# Side-chain replacements in a nanobody against a bacterial DUF4440 protein

The target is a bacterial DUF4440 domain-containing protein.

Target sequence: MNNDLNLVMLLERELLHPTTRANKQRIHALLSDDFQEVGASGQAFGKETVLAALPNESETTFSVHEMQAQQLSSDVILVTYRLEKHHAETMANSLRSSLWVRGSEHWKMRYHQGTLIR

Starting nanobody sequence: QVQLQESGGGLVQAGDSLRLSCAASGRTSSLFAMGWFRQAPGKEREFVAGIIVKVGKTHYADFVKGRFTISRDNVKNTVYLQMNSLKPEDTAVYYCAATTTWGFLDDPADADYWGQGTQVTVSS

The predicted pose of the binder on its target:
Amino acid sequence: MNNDLNLVMLLERELLHPTTRANKQRIHALLSDDFQEVGASGQAFGKETVLAALPNESETTFSVHEMQAQQLSSDVILVTYRLEKHHAETMANSLRSSLWVRGSEHWKMRYHQGTLIR
Amino acid sequence: QVQLQESGGGLVQAGDSLRLSCAASGRTSSLFAMGWFRQAPGKEREFVAGIIVKVGKTHYADFVKGRFTISRDNVKNTVYLQMNSLKPEDTAVYYCAATTTWGFLDDPADADYWGQGTQVTVSS
Repeated sequence: MNNDLNLVMLLERELLHPTTRANKQRIHALLSDDFQEVGASGQAFGKETVLAALPNESETTFSVHEMQAQQLSSDVILVTYRLEKHHAETMANSLRSSLWVRGSEHWKMRYHQGTLIR
Repeated sequence: QVQLQESGGGLVQAGDSLRLSCAASGRTSSLFAMGWFRQAPGKEREFVAGIIVKVGKTHYADFVKGRFTISRDNVKNTVYLQMNSLKPEDTAVYYCAATTTWGFLDDPADADYWGQGTQVTVSS
């Protein structure tokens, strides 16, 4: 159980790495088929949109702070953290939450949402 | 790198239509989404409309209420904002924005690139 929390926090960090975000096969493995992300406008998109629209490269990097993971059930983990998004000379802060679910043996992100701070 | 250049702003009367354009150049294959924001004097920059460029999925701020339409010409790497039934409240500088990371471009913090802005003024 403690291994699951540590694993999911590592997977969350992996999803933020530029190499992973340019890798369709890895993104397919880490997102559940019913994955949703909801934006500030209240609109949502799913896994098929991510895979179809994924850019080949990105110059954006992320710094993660205050990451916590909480086991909600044997197959559900909540991850929360503060994210700094860095691009060129700009930086933006947001609070993030993700739900990770376990199917047979693999944890996959089911839901992600961010809220801008400051 | 990506450069964004807006055009099409101007002075119009209430009820008129106006079409803004944003041409993207440079490494445009790196873009996930493009969109429009606006900033009226004394207010924060606010989301207007966005599009996930490779799939054409659009999203809008509630105040648009079907008056504005975002679209993209994939060949020209250009997005458009068709603004119909303009009101004096729509007076603002309109900024094109783009992001290279997956996610909706519906918050100014998500933008990686900004245009210089184009003024839209709607007189009563």

All structures and binding outcomes described here are computed predictions, not measurements.

## Variant 1: D106->G

Predicted consequence of D106->G: weakened binding. In the binder's CDR3, D106 lies against target G39, A40 and S41, hydrogen bonding to the backbone of the latter two and to the S41 side chain. Glycine only grazes this stretch. Losing the carboxylate probably removes an anchor, and the starting design remains the incumbent, the best design so far.

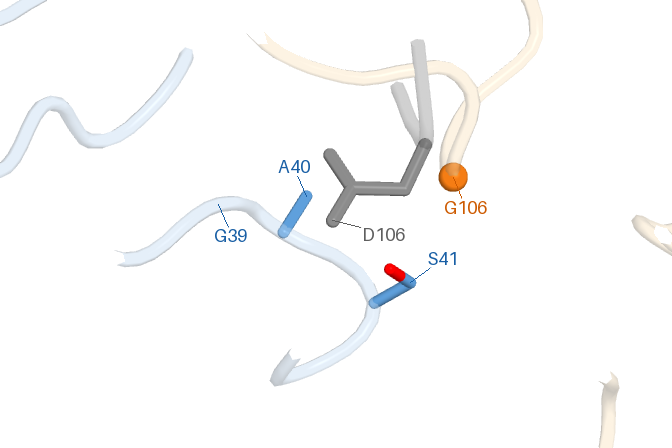
D106->G beside target G39, A40 and S41, with the old side chain gray, the new residue orange and target residues blue. Only one of the repeated predictions is pictured each time, with dashes for its possible hydrogen bonds; some don't hold up in repeat predictions, and the text doesn't count them.

## Variant 2: F32->G/D106->T/D107->Y

After F32->G/D106->T/D107->Y, the predicted affinity for the target is far lower. In the incumbent, CDR1 residue F32 rests on target A53 and P55, while in CDR3, D106 holds target A40 and S41 and D107 touches target L116. The variant cannot be placed reliably on the target, so its contacts are unknown, and no single replacement can be blamed.

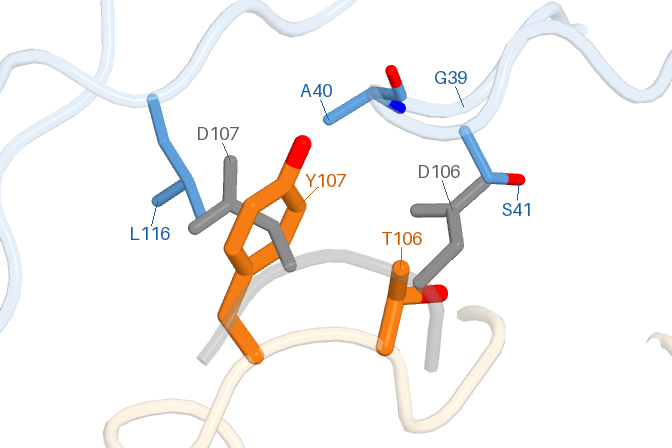
D106->T and D107->Y with target G39, A40, S41 and L116.

## Variant 3: D106->E

Versus the incumbent, D106->E is predicted to bind better. Glutamate keeps the hydrogen bonds to target A40 and S41, and elsewhere binder S30 comes to touch target E57. The longer side chain may let the carboxylate reach the same partners with less strain. This variant becomes the incumbent.

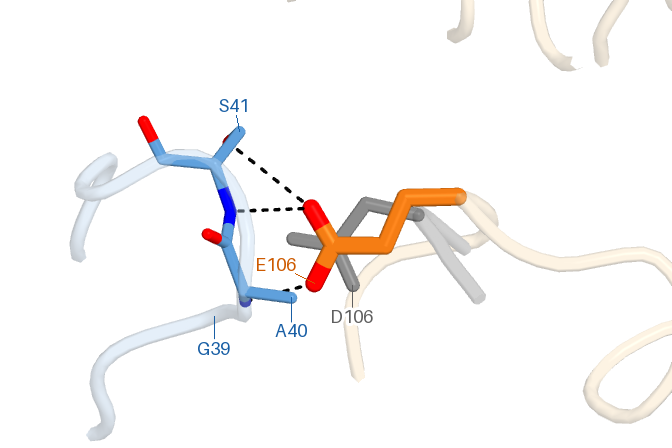
D106->E with target G39, A40 and S41.

## Variant 4: D112->E

Modelled consequence of D112->E: roughly preserved binding. CDR3 residue D112 forms a salt bridge with target K85 and leans on target H87. Glutamate does both and adds a hydrogen bond to target T60, without clear benefit. Either acid seems to serve, and the incumbent keeps D112.

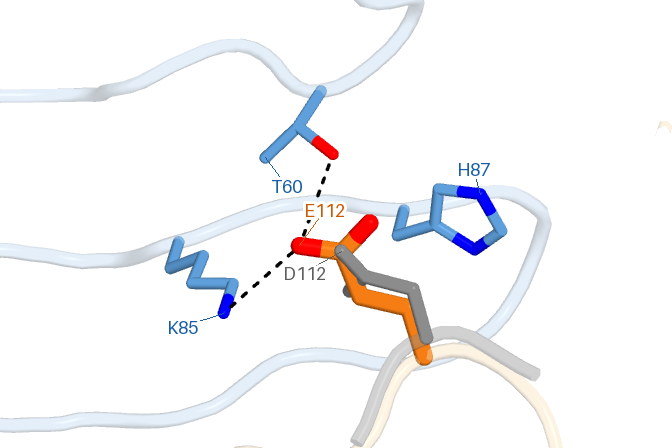
D112->E with target T60, K85 and H87.

## Variant 5: K54->L/K57->M/T99->E

After K54->L/K57->M/T99->E, the computed affinity is lower. In CDR2, L54 still touches target A53 and M57 still touches target F45, but methionine cannot donate lysine's hydrogen bond to the target A44 backbone. In CDR3, E99 turns a hydrogen bond with target K85 into a salt bridge, while binder T101 loses its own bond to that lysine. The lost bonds may outweigh the new charge pair, and the set is dropped.

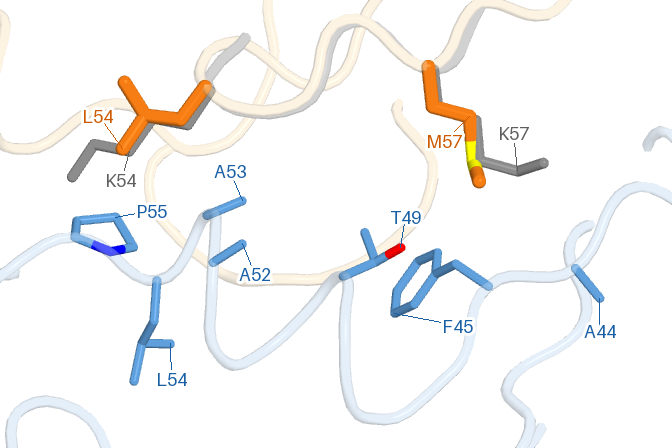
K57->M and K54->L with target residues including A44, F45 and A53.

## Variant 6: F32->Y/I52->V/D107->H

Versus the incumbent, F32->Y/I52->V/D107->H is expected to bind about equally well. Binder Y32 keeps a ring on target A53 and P55. The smaller V52 in CDR2 reaches target F45 but no longer T49. Binder H107 stays on target L116 but gives up aspartate's salt bridge with target R118. Most of the packing survives, which may explain the tie, and the incumbent stands.

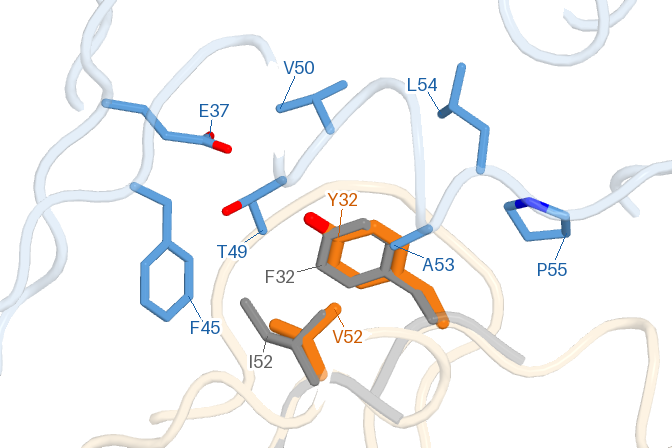
F32->Y and I52->V with target residues including F45, T49, A53 and P55.

## Variant 7: W102->F

Predicted consequence of W102->F: greatly weakened binding. CDR3 residue W102 nestles among target R21, I27, F45, V50 and L54 and hydrogen bonds to target E37. Phenylalanine reaches only R21 and V50 of that group. This largely hydrophobic pocket appears to need tryptophan's broad ring, its NH donor, or both, and W102 stays.

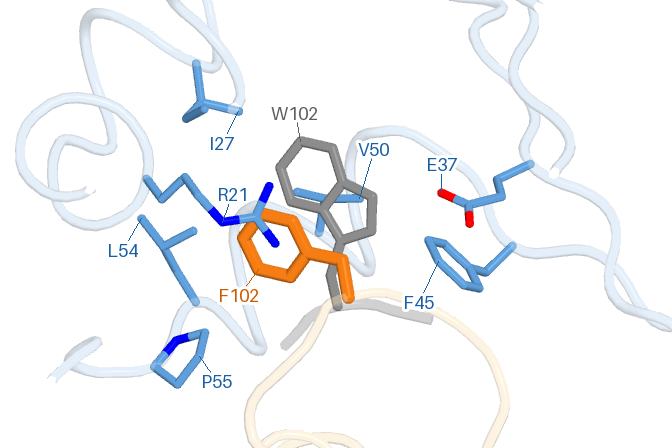
W102->F with target residues including R21, I27, E37, F45, V50 and L54.

## Variant 8: D112->K

After D112->K, the modelled affinity is far lower. The replacement puts a positive charge where the binder's aspartate pairs with target K85. No dependable bound arrangement emerges, so repulsion between the lysines is an inference, though it fits the tolerance for glutamate here. D112 is kept.

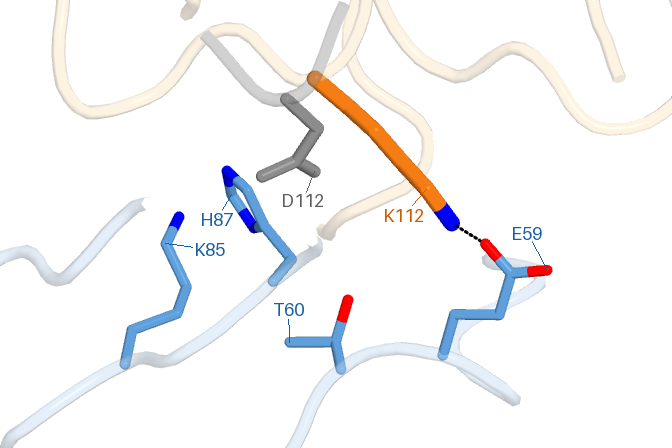
D112->K with target E59, T60, K85 and H87.

## Variant 9: F32->V/T100->I/F104->A

Versus the incumbent, F32->V/T100->I/F104->A is predicted to bind far worse. The binder loses the F32 ring that covers target A53 and P55. Its CDR3 also loses the T100 hydroxyl, at a position that hydrogen bonds to target T60, and the F104 ring that spans target G39, Q43, A44 and F45. The modelled complex is too uncertain to show which loss matters most, and the set is discarded.

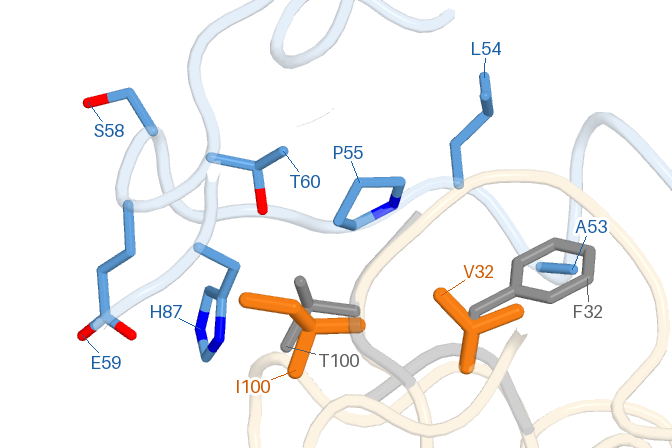
T100->I and F32->V with target residues including A53, P55 and T60.

## Variant 10: F104->L

Computed consequence of F104->L: essentially preserved binding. Leucine retains contact with target Q43 and F45 while letting go of G39 and A44. A sizeable hydrophobic side chain therefore seems sufficient here, even without a ring. The incumbent keeps F104.

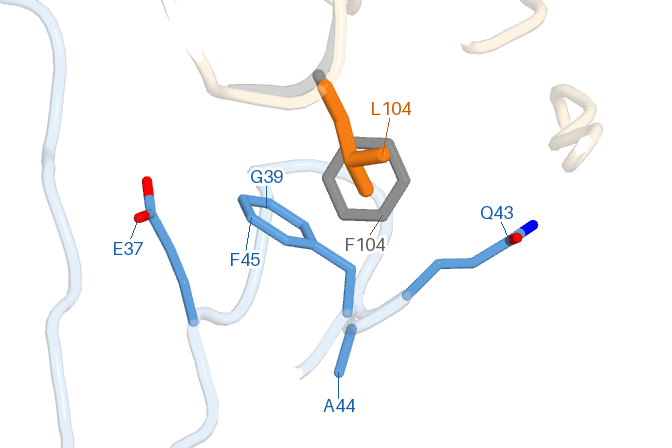
F104->L with target E37, G39, Q43, A44 and F45.

## Variant 11: S30->D/K57->R/D110->N

After S30->D/K57->R/D110->N, the expected affinity is lower. CDR1 position 30 shifts from target E57 to target N56. Binder R57 keeps the bond to the target A44 backbone but leaves target F45, and N110 in CDR3 keeps its backbone bond to target K85. Binder W102, though unchanged, loses its hydrogen bond to target E37 and its contact with F45. That indirect disturbance may contribute, and none of these replacements is retained.

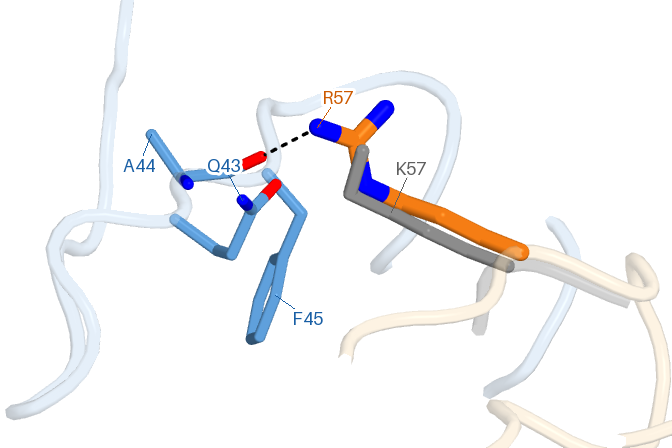
K57->R with target Q43, A44 and F45.

## Variant 12: R27->K

Versus the incumbent, R27->K is modelled to bind about as well. CDR1 residue R27 forms salt bridges with target E57 and E59, whereas lysine pairs only with E57. A positive charge near this acidic loop may be enough. R27 remains.

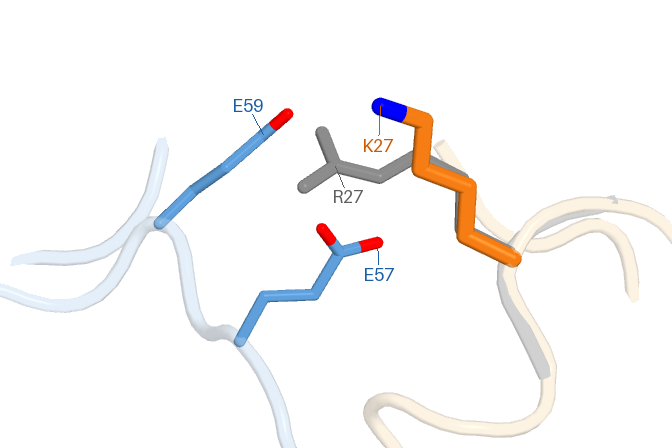
R27->K with target E57 and E59.

## Variant 13: D110->E

Expected consequence of D110->E: little change in binding. Binder position 110 hydrogen bonds to target K85 through its backbone, which plausibly explains why side-chain length matters little. Glutamate adds contact with target L116 to no evident advantage, and D110 stays.

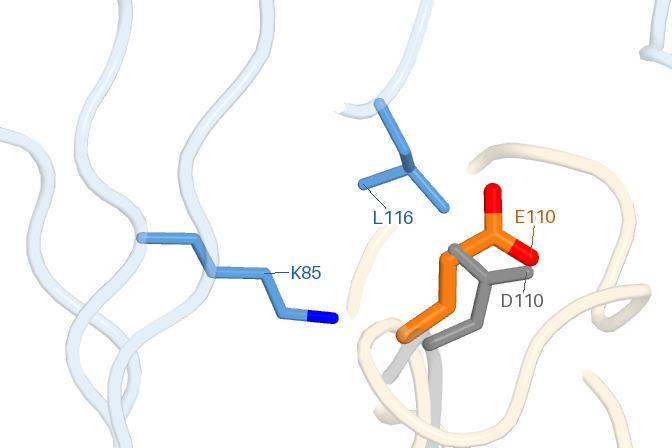
D110->E with target K85 and L116.

## Variant 14: L31->I

After L31->I, the predicted affinity for the target is higher. CDR1 residue L31 only skims target A53 and P55, and isoleucine skims P55 alone, so the contacts do not explain the gain. Branching closer to the backbone might steady the loop, but that is conjecture. This variant, carrying I31 and E106, becomes the incumbent.

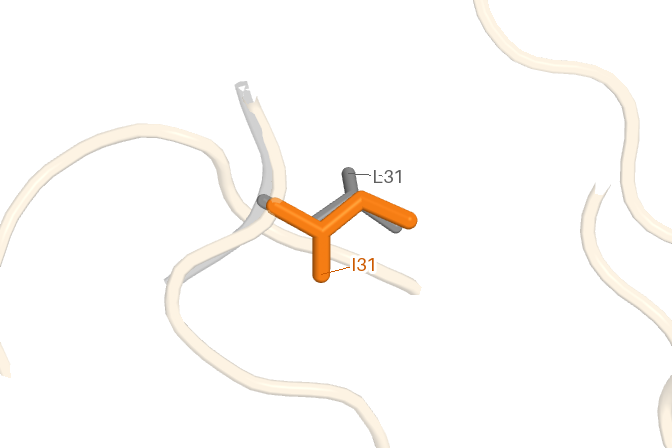
L31->I, with no target residue near enough to be drawn.

## Variant 15: F32->T/E106->D/D110->T

Versus the incumbent, F32->T/E106->D/D110->T is computed to bind worse. Binder T32 touches target P55 but not A53, and binder T110 loses the backbone bond to target K85. Binder D106 keeps its hydrogen bonds to target A40 and S41, yet undoes a replacement that helps on its own. Each could share in the decline, and the incumbent is unchanged.

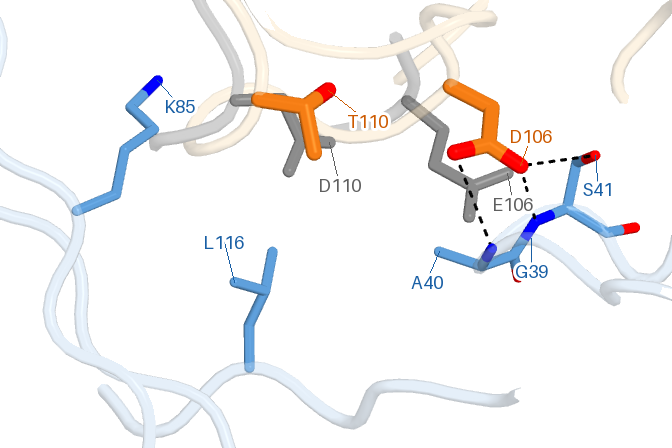
E106->D and D110->T with target G39, A40, S41, K85 and L116.

## Variant 16: T99->S

Predicted consequence of T99->S: roughly preserved binding. Binder T99 hydrogen bonds to target K85, while serine makes no lasting contact. The bond looks dispensable, perhaps because binder D110 and D112 still engage that lysine. The incumbent retains T99.

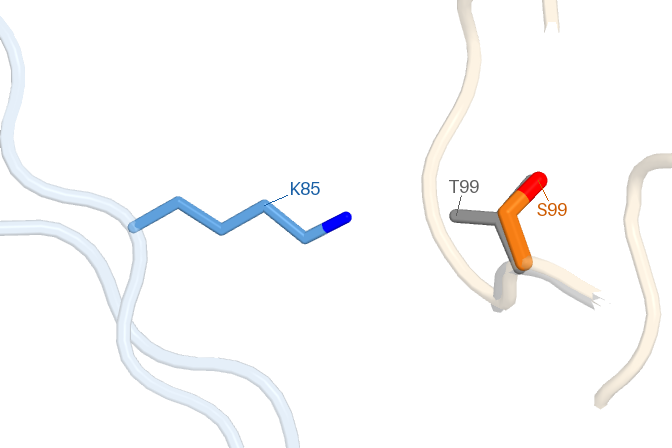
T99->S with target K85.

## Variant 17: V53->W

After V53->W, the computed affinity is about the same. Neither side chain at this CDR2 position touches the target consistently, so the added bulk apparently has nothing to grip. V53 is kept.

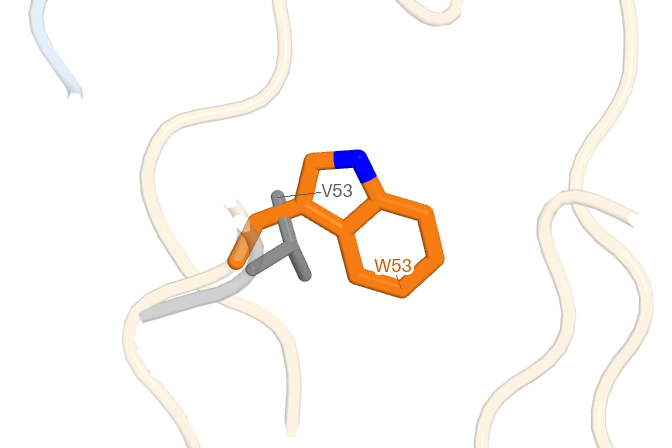
V53->W, with no target residue close enough to appear.

## Variant 18: I52->V/D107->Y/A109->E

Versus the incumbent, I52->V/D107->Y/A109->E is predicted to bind better. In CDR3, Y107 and E109 both stay on target L116, with the tyrosine also reaching target A40 and the glutamate forming a salt bridge with target R118. Binder V52 keeps target F45 but loses T49. Binder T101 and W102 gain hydrogen bonds to target R21 while shedding some packing.

The new charge pair and broader ring are plausible causes, but neither is tested alone. I52->V also appears in a neutral set and D107->Y in a strongly unfavorable one, so credit belongs to the combination, which is carried forward.

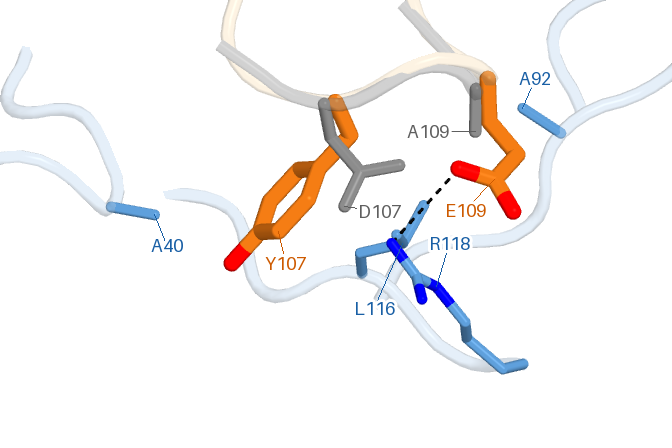
A109->E and D107->Y with target A40, A92, L116 and R118.

## The resulting design

The best design overall is variant 18, which carries L31->I/I52->V/D106->E/D107->Y/A109->E and is predicted to bind far better than the starting nanobody.

Final sequence: QVQLQESGGGLVQAGDSLRLSCAASGRTSSIFAMGWFRQAPGKEREFVAGIVVKVGKTHYADFVKGRFTISRDNVKNTVYLQMNSLKPEDTAVYYCAATTTWGFLEYPEDADYWGQGTQVTVSS

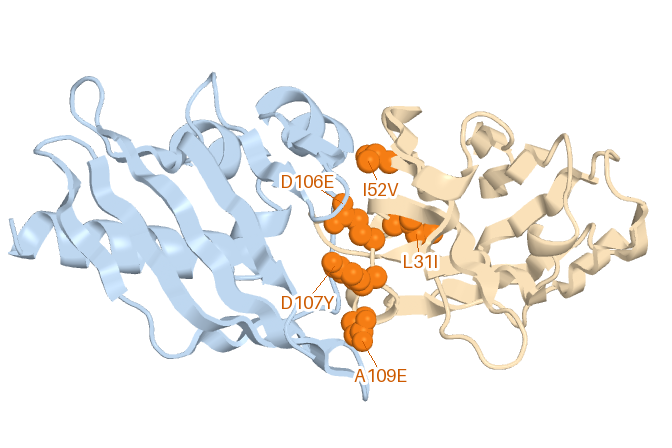
The whole final complex, with the target pale blue, the binder pale orange and side chains that differ from the start as orange spheres.

## What this target wants from a binder

The predictions favor an interface carried by CDR3. They call for tryptophan at binder position 102, filling the pocket around target R21, V50 and L54 and bonding to E37. Position 106 does best with a carboxylate for target A40 and S41, preferably glutamate. Position 112 takes either acid opposite target K85, and position 104 takes phenylalanine or leucine over target Q43 and F45.

Around this core, the predictions favor binder Y107 and E109 near target L116 and R118, as a set with binder V52, and isoleucine at position 31 for reasons that remain unclear. An aromatic ring at binder position 32 and lysine at 57 look worth keeping, although that evidence comes only from combined replacements.

The changes to avoid are a smaller ring at 102, loss of the acid at 106 and a positive charge at 112. Extra contact from a longer acid at 110 or 112, or extra bulk at 53, brings no clear gain in predicted binding.